Client: The target is an F5/8 type C domain-containing protein from Actinomycetes. The site is mostly loops, mixing aromatic rings with charged and polar groups. How does a helical minibinder cover the rings without stranding groups that would rather stay in water?

The target sequence: MALGRPTTASTYQSDGYGGCPCTPALATDGRNDTRWASTWADPQWLQVDLGSVRQLGHAQLVWESAYGKAYTIKVSDDGQNWRTAYATSSGDGGVDDFDLSASGRYVRLELTRRGTGYGYSLFHFGVHG

The starting binder: AITEEQLRDLRESSRGFHETVERVVATATTVEEAIERAQREFAERLGPILERNPRARMMQALLPEYVEHVFRAARA

Backbone model:
């Protein structure tokens, strides 16, 4: 559902660092060789507009080495009023795969504690019915 | 969906990356030494994973910049 959808974030690396600019759209472009990367600070967020309200059954995060230890998936119909669909404080990088039971148009990944001294970087953010 | 092998590869790539960066930053005397060691040691550790996993290869390509950043921050 998120593939090729408008994706925004709090920050991204724009200065030629590590093959950047590493814009938010690169987390949802379906490519194995692109990534979104934030600046090296907490907190951060990444948000996708699914275009309409959808039933959301599953999410996948494919991390680069800069993963999130604590994060929340929030969903919204209007981009203003948010509901928590998933939360963890024990993220371990690699691939985080989990069920959702929510509906919404906007899906926001809120990243509150880095697992590393880097920042946050995603090869892929996937959302499915 | 990701296979169990792909999941193990990604976790090992991430763990190998962090452990390699920490080790070379702690023990190298120059950033150039740290980068060279990181590239060698990460490649040695991951071996076949680098041949089959394009995300691991991207992590490998990122090592110089991550090592430099962490090395300089540790000495600031």
């Amino acid at each position: 559902m998120a593939l090729g959808r408008p994706t925004t974030a709090s920050t991204y690396q724009s200065d030629g660092y590590g093959g950047c600019p590493c814009t938010p759209a690169l987390a949802t472009d379906g490519r194995n060789d692109t990534r979104w990367a934030s600046t090296w600070a907490d907190p951060q967020w990444l948000q996708v507009d699914l275009g309409s309200v959808r039933q959301l059954g599953h999410a996948q995060l494919v991390w680069e080495s800069a993963y999130g230890k604590a994060y929340t998936i929030k969903v919204s119909d209007d981009g203003q009023n948010w509901r928590t669909a998933y939360a963890t404080s024990s993220g371990d990088g690699g691939v985080d795969d989990f069920d959702l039971s929510a509906s919404g148009r906007y899906v926001r990944l809120e990243l509150t504690r880095r697992g590393t001294g880097y920042g946050y970087s995603l090869f892929h953010f996937g959302v499915h019915g | 969906a990701i296979t169990e092998e792909q999941l193990r590869d990604l976790r090992e790539s991430s763990r190998g990356f962090h452990e390699t960066v920490e080790r070379v930053v702690a023990t190298a005397t120059t950033v150039e030494e740290a980068i060279e060691r990181a590239q060698r040691e990460f490649a040695e550790r991951l071996g076949p994973i680098l041949e089959r996993n394009p995300r691991a290869r991207m992590m490998q390509a990122l090592l110089p910049e991550y090592v430099e950043h962490v090395f300089r921050a540790a000495r600031a």

Consultant: All structures and outcomes here are computed, and none is measured. Each step makes an edit to the parent, meaning the best design so far.

Client: The starting binder has no reliable pose, so Pro54, in its third helix, has no assignable contacts. Is predicted binding lower or higher after Pro54→Val?

Consultant: Lower. The pose stays uncertain, so contacts offer no explanation. We keep proline.

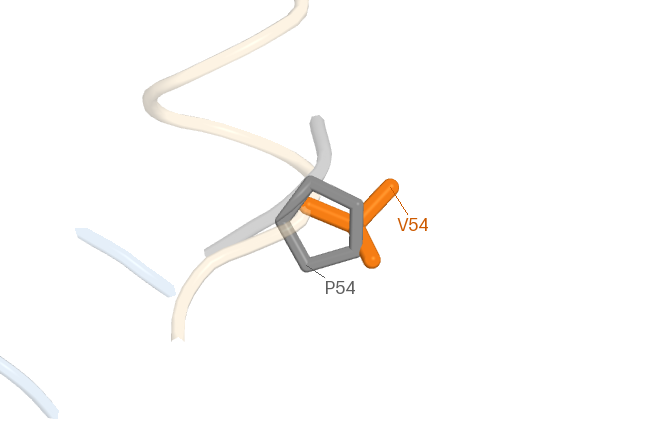
Pro54→Val, with the old binder laid onto the new pose and no target residue near enough to draw; close-ups show old side chains gray, new ones orange and target residues blue. Only one of the repeated predictions is pictured each time, with dashes for its possible hydrogen bonds; a bond that most other predictions lack is treated as absent in the text.

Client: Leu46, in the binder's second helix, also has no assignable contacts. Quick check on Leu46→Phe: predicted gain, loss, or wash?

Consultant: A gain, and this becomes the parent. The binder now has a discernible pose, although Phe46 makes no consistent contact with the target. The larger ring may help indirectly by firming up the packing between helices.

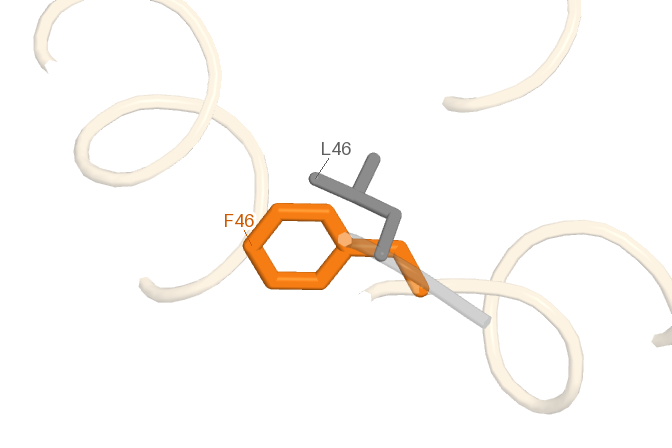
Leu46→Phe, with no target residue near enough to draw.

Client: Phe17, in the binder's first helix, rests against target Ser65. Estimate whether Phe17→Tyr improves, impairs, or maintains binding.

Consultant: It likely impairs it, and the model no longer places the binder reliably. The added hydroxyl may lack room or a partner. Phenylalanine stays.

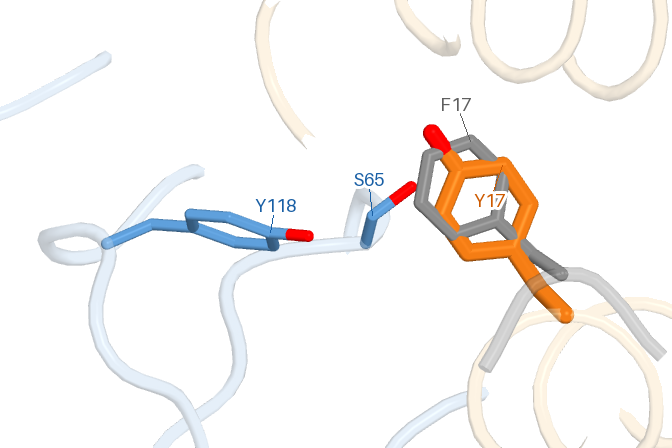
Phe17→Tyr, with target Ser65 and Tyr118.

Client: Leu62, in the binder's third helix, lies against target Tyr17, Arg35 and Glu64. Suppose I say Leu62→Arg would impair recognition. True?

Consultant: True in the prediction, and the pose becomes uncertain. Glu64 might welcome a positive charge, but Arg35 would repel it, and leucine's compact nonpolar surface is lost. The parent stands.

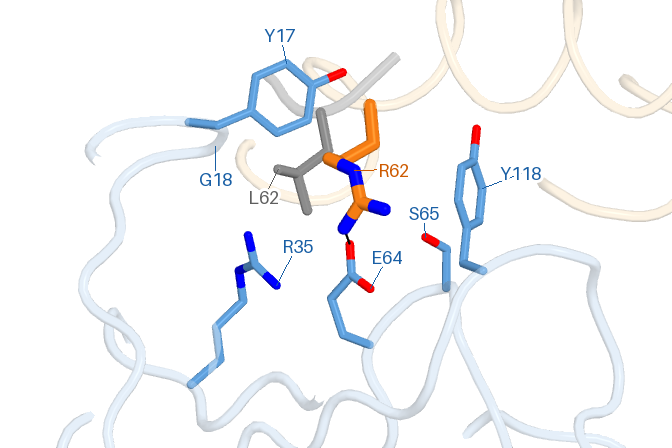
Leu62→Arg, with target Tyr17, Gly18, Arg35, Glu64, Ser65 and Tyr118.

Client: Further along that helix, Val70 touches target Tyr118. Is computed binding lower or higher after Val70→Asp?

Consultant: Much higher, so the edit carries forward. Asp70 still lies against Tyr118 and now hydrogen-bonds to it. Binder His69 gains contact with target Gly117, while binder Arg11 loses a hydrogen bond to the backbone of target Val95. A tyrosine offers a hydroxyl as well as a ring, and aspartate probably exploits both.

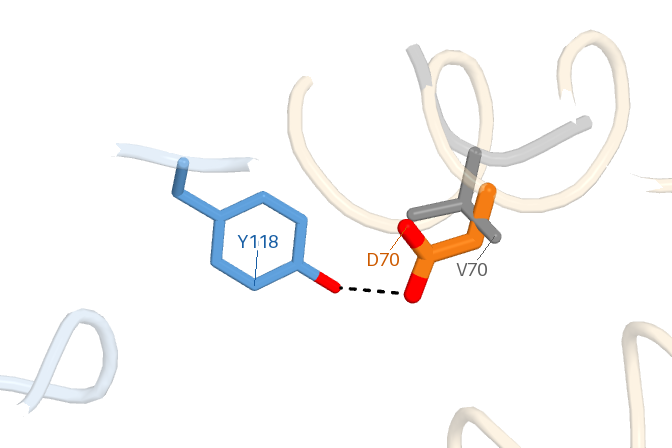
Val70→Asp, with target Tyr118.

Client: So Asp70 both touches and hydrogen-bonds to target Tyr118. What is the prediction for Asp70→Leu: gain, loss, or wash?

Consultant: A large loss. Leucine keeps the contact but cannot make the bond, and binder His69 loses touch with target Gly117. Together with valine, this suggests that nonpolar contact alone serves this spot poorly. We keep aspartate.

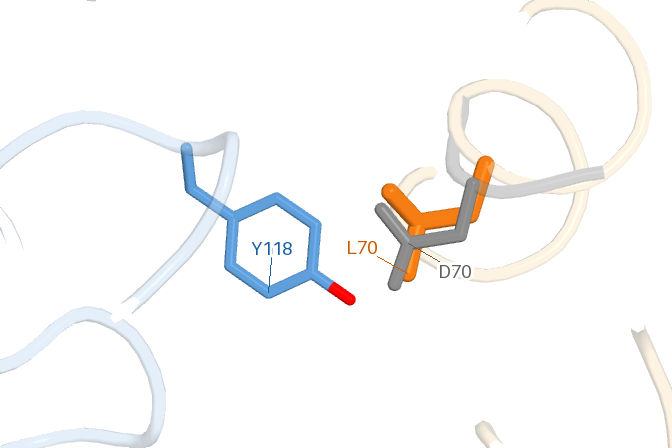
Asp70→Leu, with target Tyr118.

Client: Binder His18, in the first helix, hydrogen-bonds to the backbone of target Ser65 and lies against Ser65 and Tyr67. Would you expect His18→Lys to improve, impair, or maintain binding?

Consultant: I expect it to impair binding. Lysine only grazes Tyr67, and the Ser65 bond disappears, as does one from binder Ser14 to the backbone of target Gly94. Histidine's rigid ring probably combines packing and bonding in a way a flexible chain cannot, so it stays.

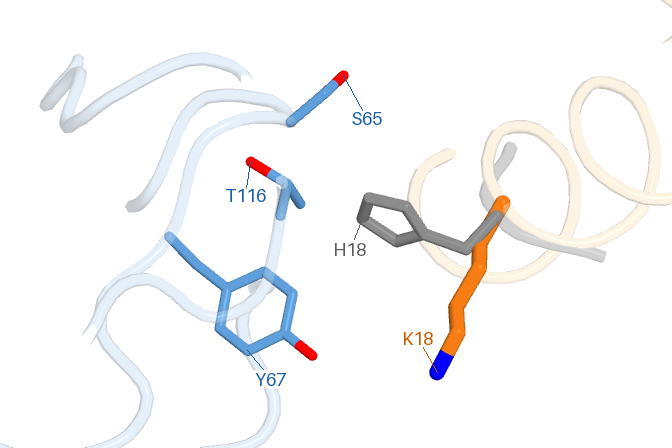
His18→Lys, with target Ser65, Tyr67 and Thr116.

Client: Back to binder Asp70 and its bond to target Tyr118. Asp70→Glu would impair recognition: true?

Consultant: True, with a large predicted drop, so aspartate remains. Glutamate touches Tyr118 without bonding to it. Binder Arg55 gains a hydrogen bond to target Asn32, binder Leu62 trades target Tyr17 for Gly18, and binder Met58 leaves target Arg35. The charge is unchanged, so the extra methylene probably puts the carboxylate out of position.

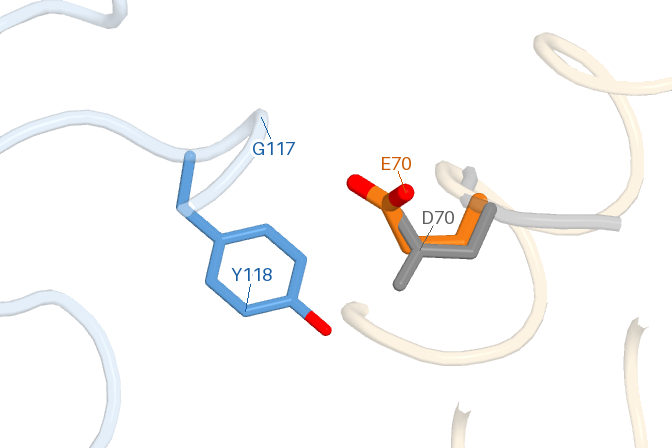
Asp70→Glu, with target Gly117 and Tyr118.

Client: Tyr66, in the binder's third helix, sits against target Trp40, Glu64, Ser65 and Tyr118 and hydrogen-bonds to Glu64. Is modelled binding lower or higher after Tyr66→Val?

Consultant: Far lower, with no dependable pose. Valine removes both ring and hydroxyl, so this step cannot tell us which matters. The parent is unchanged.

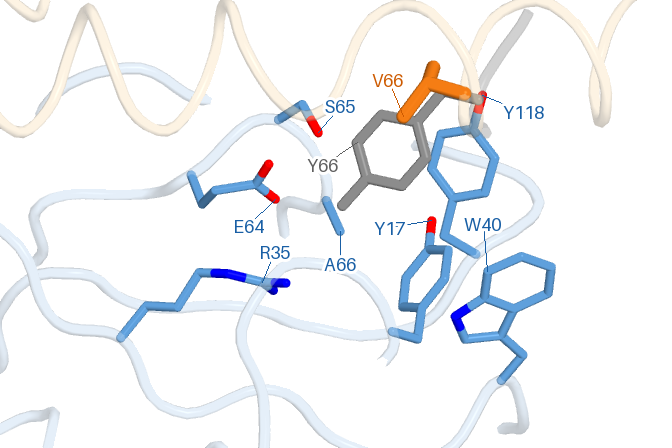
Tyr66→Val, with target Tyr17, Arg35, Trp40, Glu64, Ser65, Ala66 and Tyr118.

Client: Binder Arg55, early in that helix, hydrogen-bonds to the backbone of target Arg31 and contacts Asn32 and Phe123. Is Arg55→Ile a predicted gain, loss, or wash?

Consultant: A large loss, and we keep arginine. Isoleucine still touches Asn32 and Phe123 but makes no backbone bond. Binder Leu10 settles against target Val62, while binder Met58 loses target Arg35. Arginine's long reach and donor tip probably anchor this end of the helix.

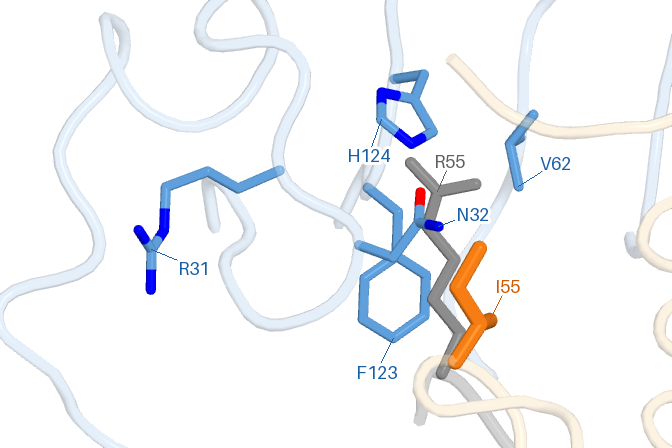
Arg55→Ile, with target Arg31, Asn32, Val62, Phe123 and His124.

Client: Take binder Leu62 again, against target Tyr17, Arg35 and Glu64. Estimate whether Leu62→Phe improves, impairs, or maintains binding.

Consultant: It likely impairs it severely. The ring keeps Arg35 and Glu64 but touches target Gly18 in place of Tyr17. Being nonpolar seems insufficient without the right size and shape. Leucine stays.

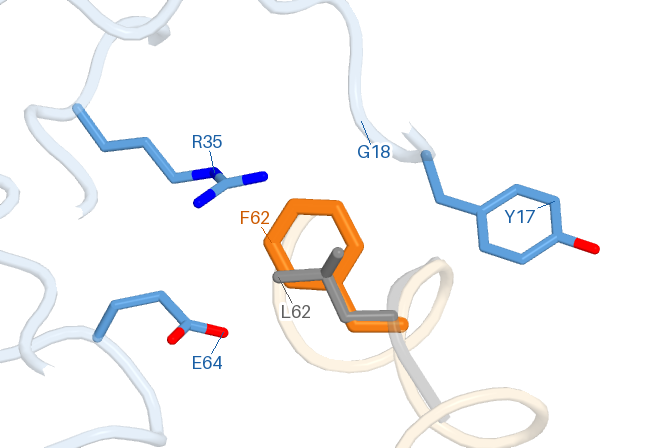
Leu62→Phe, with target Tyr17, Gly18, Arg35 and Glu64.

Client: Binder Tyr66 has that bond to target Glu64, amid Trp40, Ser65 and Tyr118. My claim is that Tyr66→Phe would impair recognition. True?

Consultant: True, and the predicted damage is large, leaving no trustworthy pose. Only the hydroxyl is removed, which suggests that the ring needs the bond to Glu64 to hold it in place. We keep tyrosine.

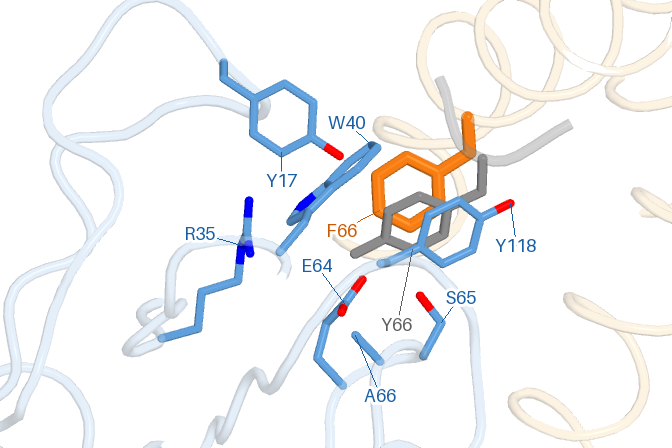
Tyr66→Phe, with target Tyr17, Arg35, Trp40, Glu64, Ser65, Ala66 and Tyr118.

Client: Two of binder Leu62's target neighbours, Arg35 and Glu64, are charged, and Tyr17 has a hydroxyl. Is predicted binding lower or higher after Leu62→Gln?

Consultant: Much lower, and the binder's placement is uncertain, so leucine remains. Charged side chains have nonpolar stems, and leucine may fit against those. That would explain why charged, polar and bulkier replacements all fall short.

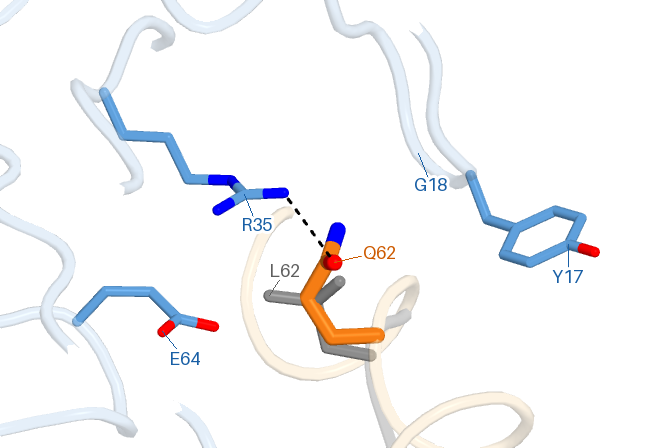
Leu62→Gln, with target Tyr17, Gly18, Arg35 and Glu64.

Client: Leu10, in the binder's first helix, only brushes target Val62, Gly94 and Val95. Does the model call Leu10→Trp a gain, loss, or wash?

Consultant: A large loss. Tryptophan presses against target Val62, Trp63, Glu64, Gly94 and Phe123 and bonds to the Trp63 backbone. Binder Arg55 also gains bonds to target Asn32 and contact with Val62. But binder Ser14, Met59 and Leu62 lose their holds on target Gly94, Phe123 and Tyr17, respectively. The bulky ring probably makes its contacts by displacing better ones. We keep leucine.

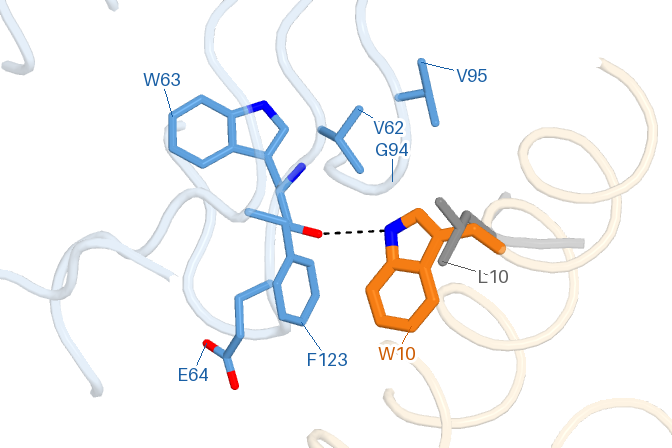
Leu10→Trp, with target Val62, Trp63, Glu64, Gly94, Val95 and Phe123.

Client: In the present parent, binder Pro54 rests on target Asn32. Would you expect Pro54→Ser to improve, impair, or maintain binding?

Consultant: It likely maintains it. Serine hydrogen-bonds to the Asn32 backbone, and binder Met59 gains contact with target Glu64. The new bond may merely offset proline's packing and rigidity. With no clear advantage, the parent stays.

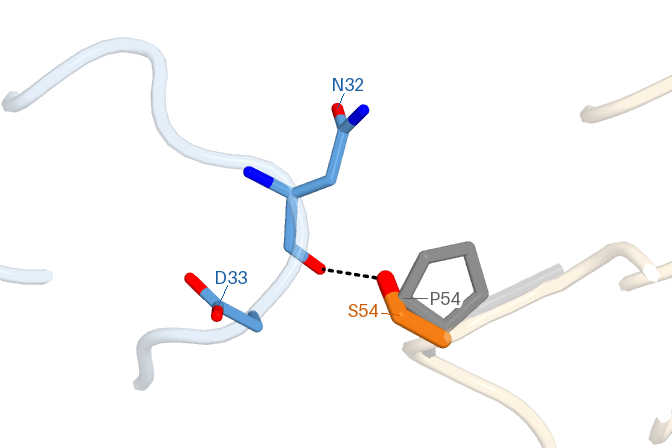
Pro54→Ser, with target Asn32 and Asp33.

Client: Gln6, in the binder's first helix, has no lasting contact with the target. Is it true that Gln6→Glu would impair recognition?

Consultant: Not true; recognition is predicted to improve, and this becomes the parent. Glu6 has no lasting target contact either, so contacts do not explain the gain. A negative charge near a helix's amino end can stabilize it, which is one possibility.

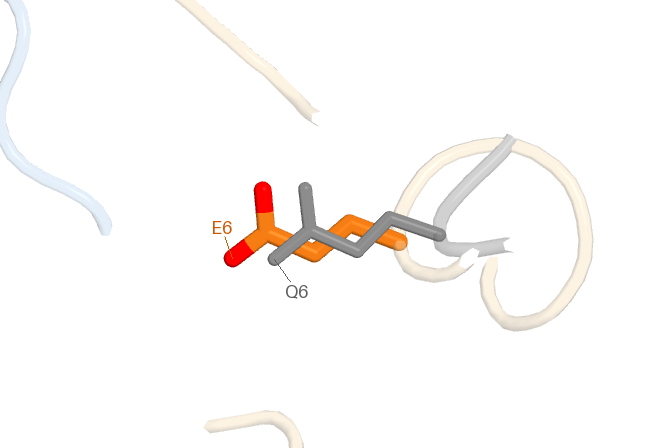
Gln6→Glu, with no target residue near enough to draw.

Client: Which design is best overall?

Consultant: The one carrying Leu46→Phe, Val70→Asp and Gln6→Glu. Its predicted binding is far better than that of the start, and its interface is modelled with confidence.

Its sequence: AITEEELRDLRESSRGFHETVERVVATATTVEEAIERAQREFAERFGPILERNPRARMMQALLPEYVEHDFRAARA

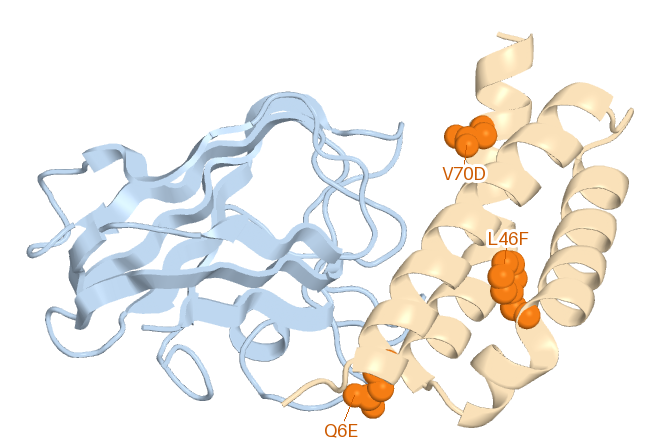
The whole final complex, with the target pale blue, the binder pale orange and side chains that differ from the start as orange spheres.

Client: What does this target want from a binder?

Consultant: The predictions favor precisely placed hydrogen bonds supported by well-fitted packing. On the binder's third helix, that means a tyrosine at 66 for target Glu64, a short carboxylate at 70 for target Tyr118, an arginine at 55 for the backbone of target Arg31, and a leucine at 62 against target Arg35 and Glu64. Position 54 accepts proline or serine. On the first helix, they favor His18 and Phe17 beside target Ser65, and the modest bulk of Leu10. Away from the interface, they favor Phe46 and Glu6.

The modelled interface also has binder Arg11 in a salt bridge with target Asp97, Met58 and Met59 on target Phe123, and Glu65 and His69 on target Trp40, though no edit tests these positions.

The predictions argue against stripping the bonding groups from binder positions 55, 66 and 70, lengthening the acid at 70, swapping His18 for lysine, adding polarity at 17 or 62, and forcing large rings into 10 or 62.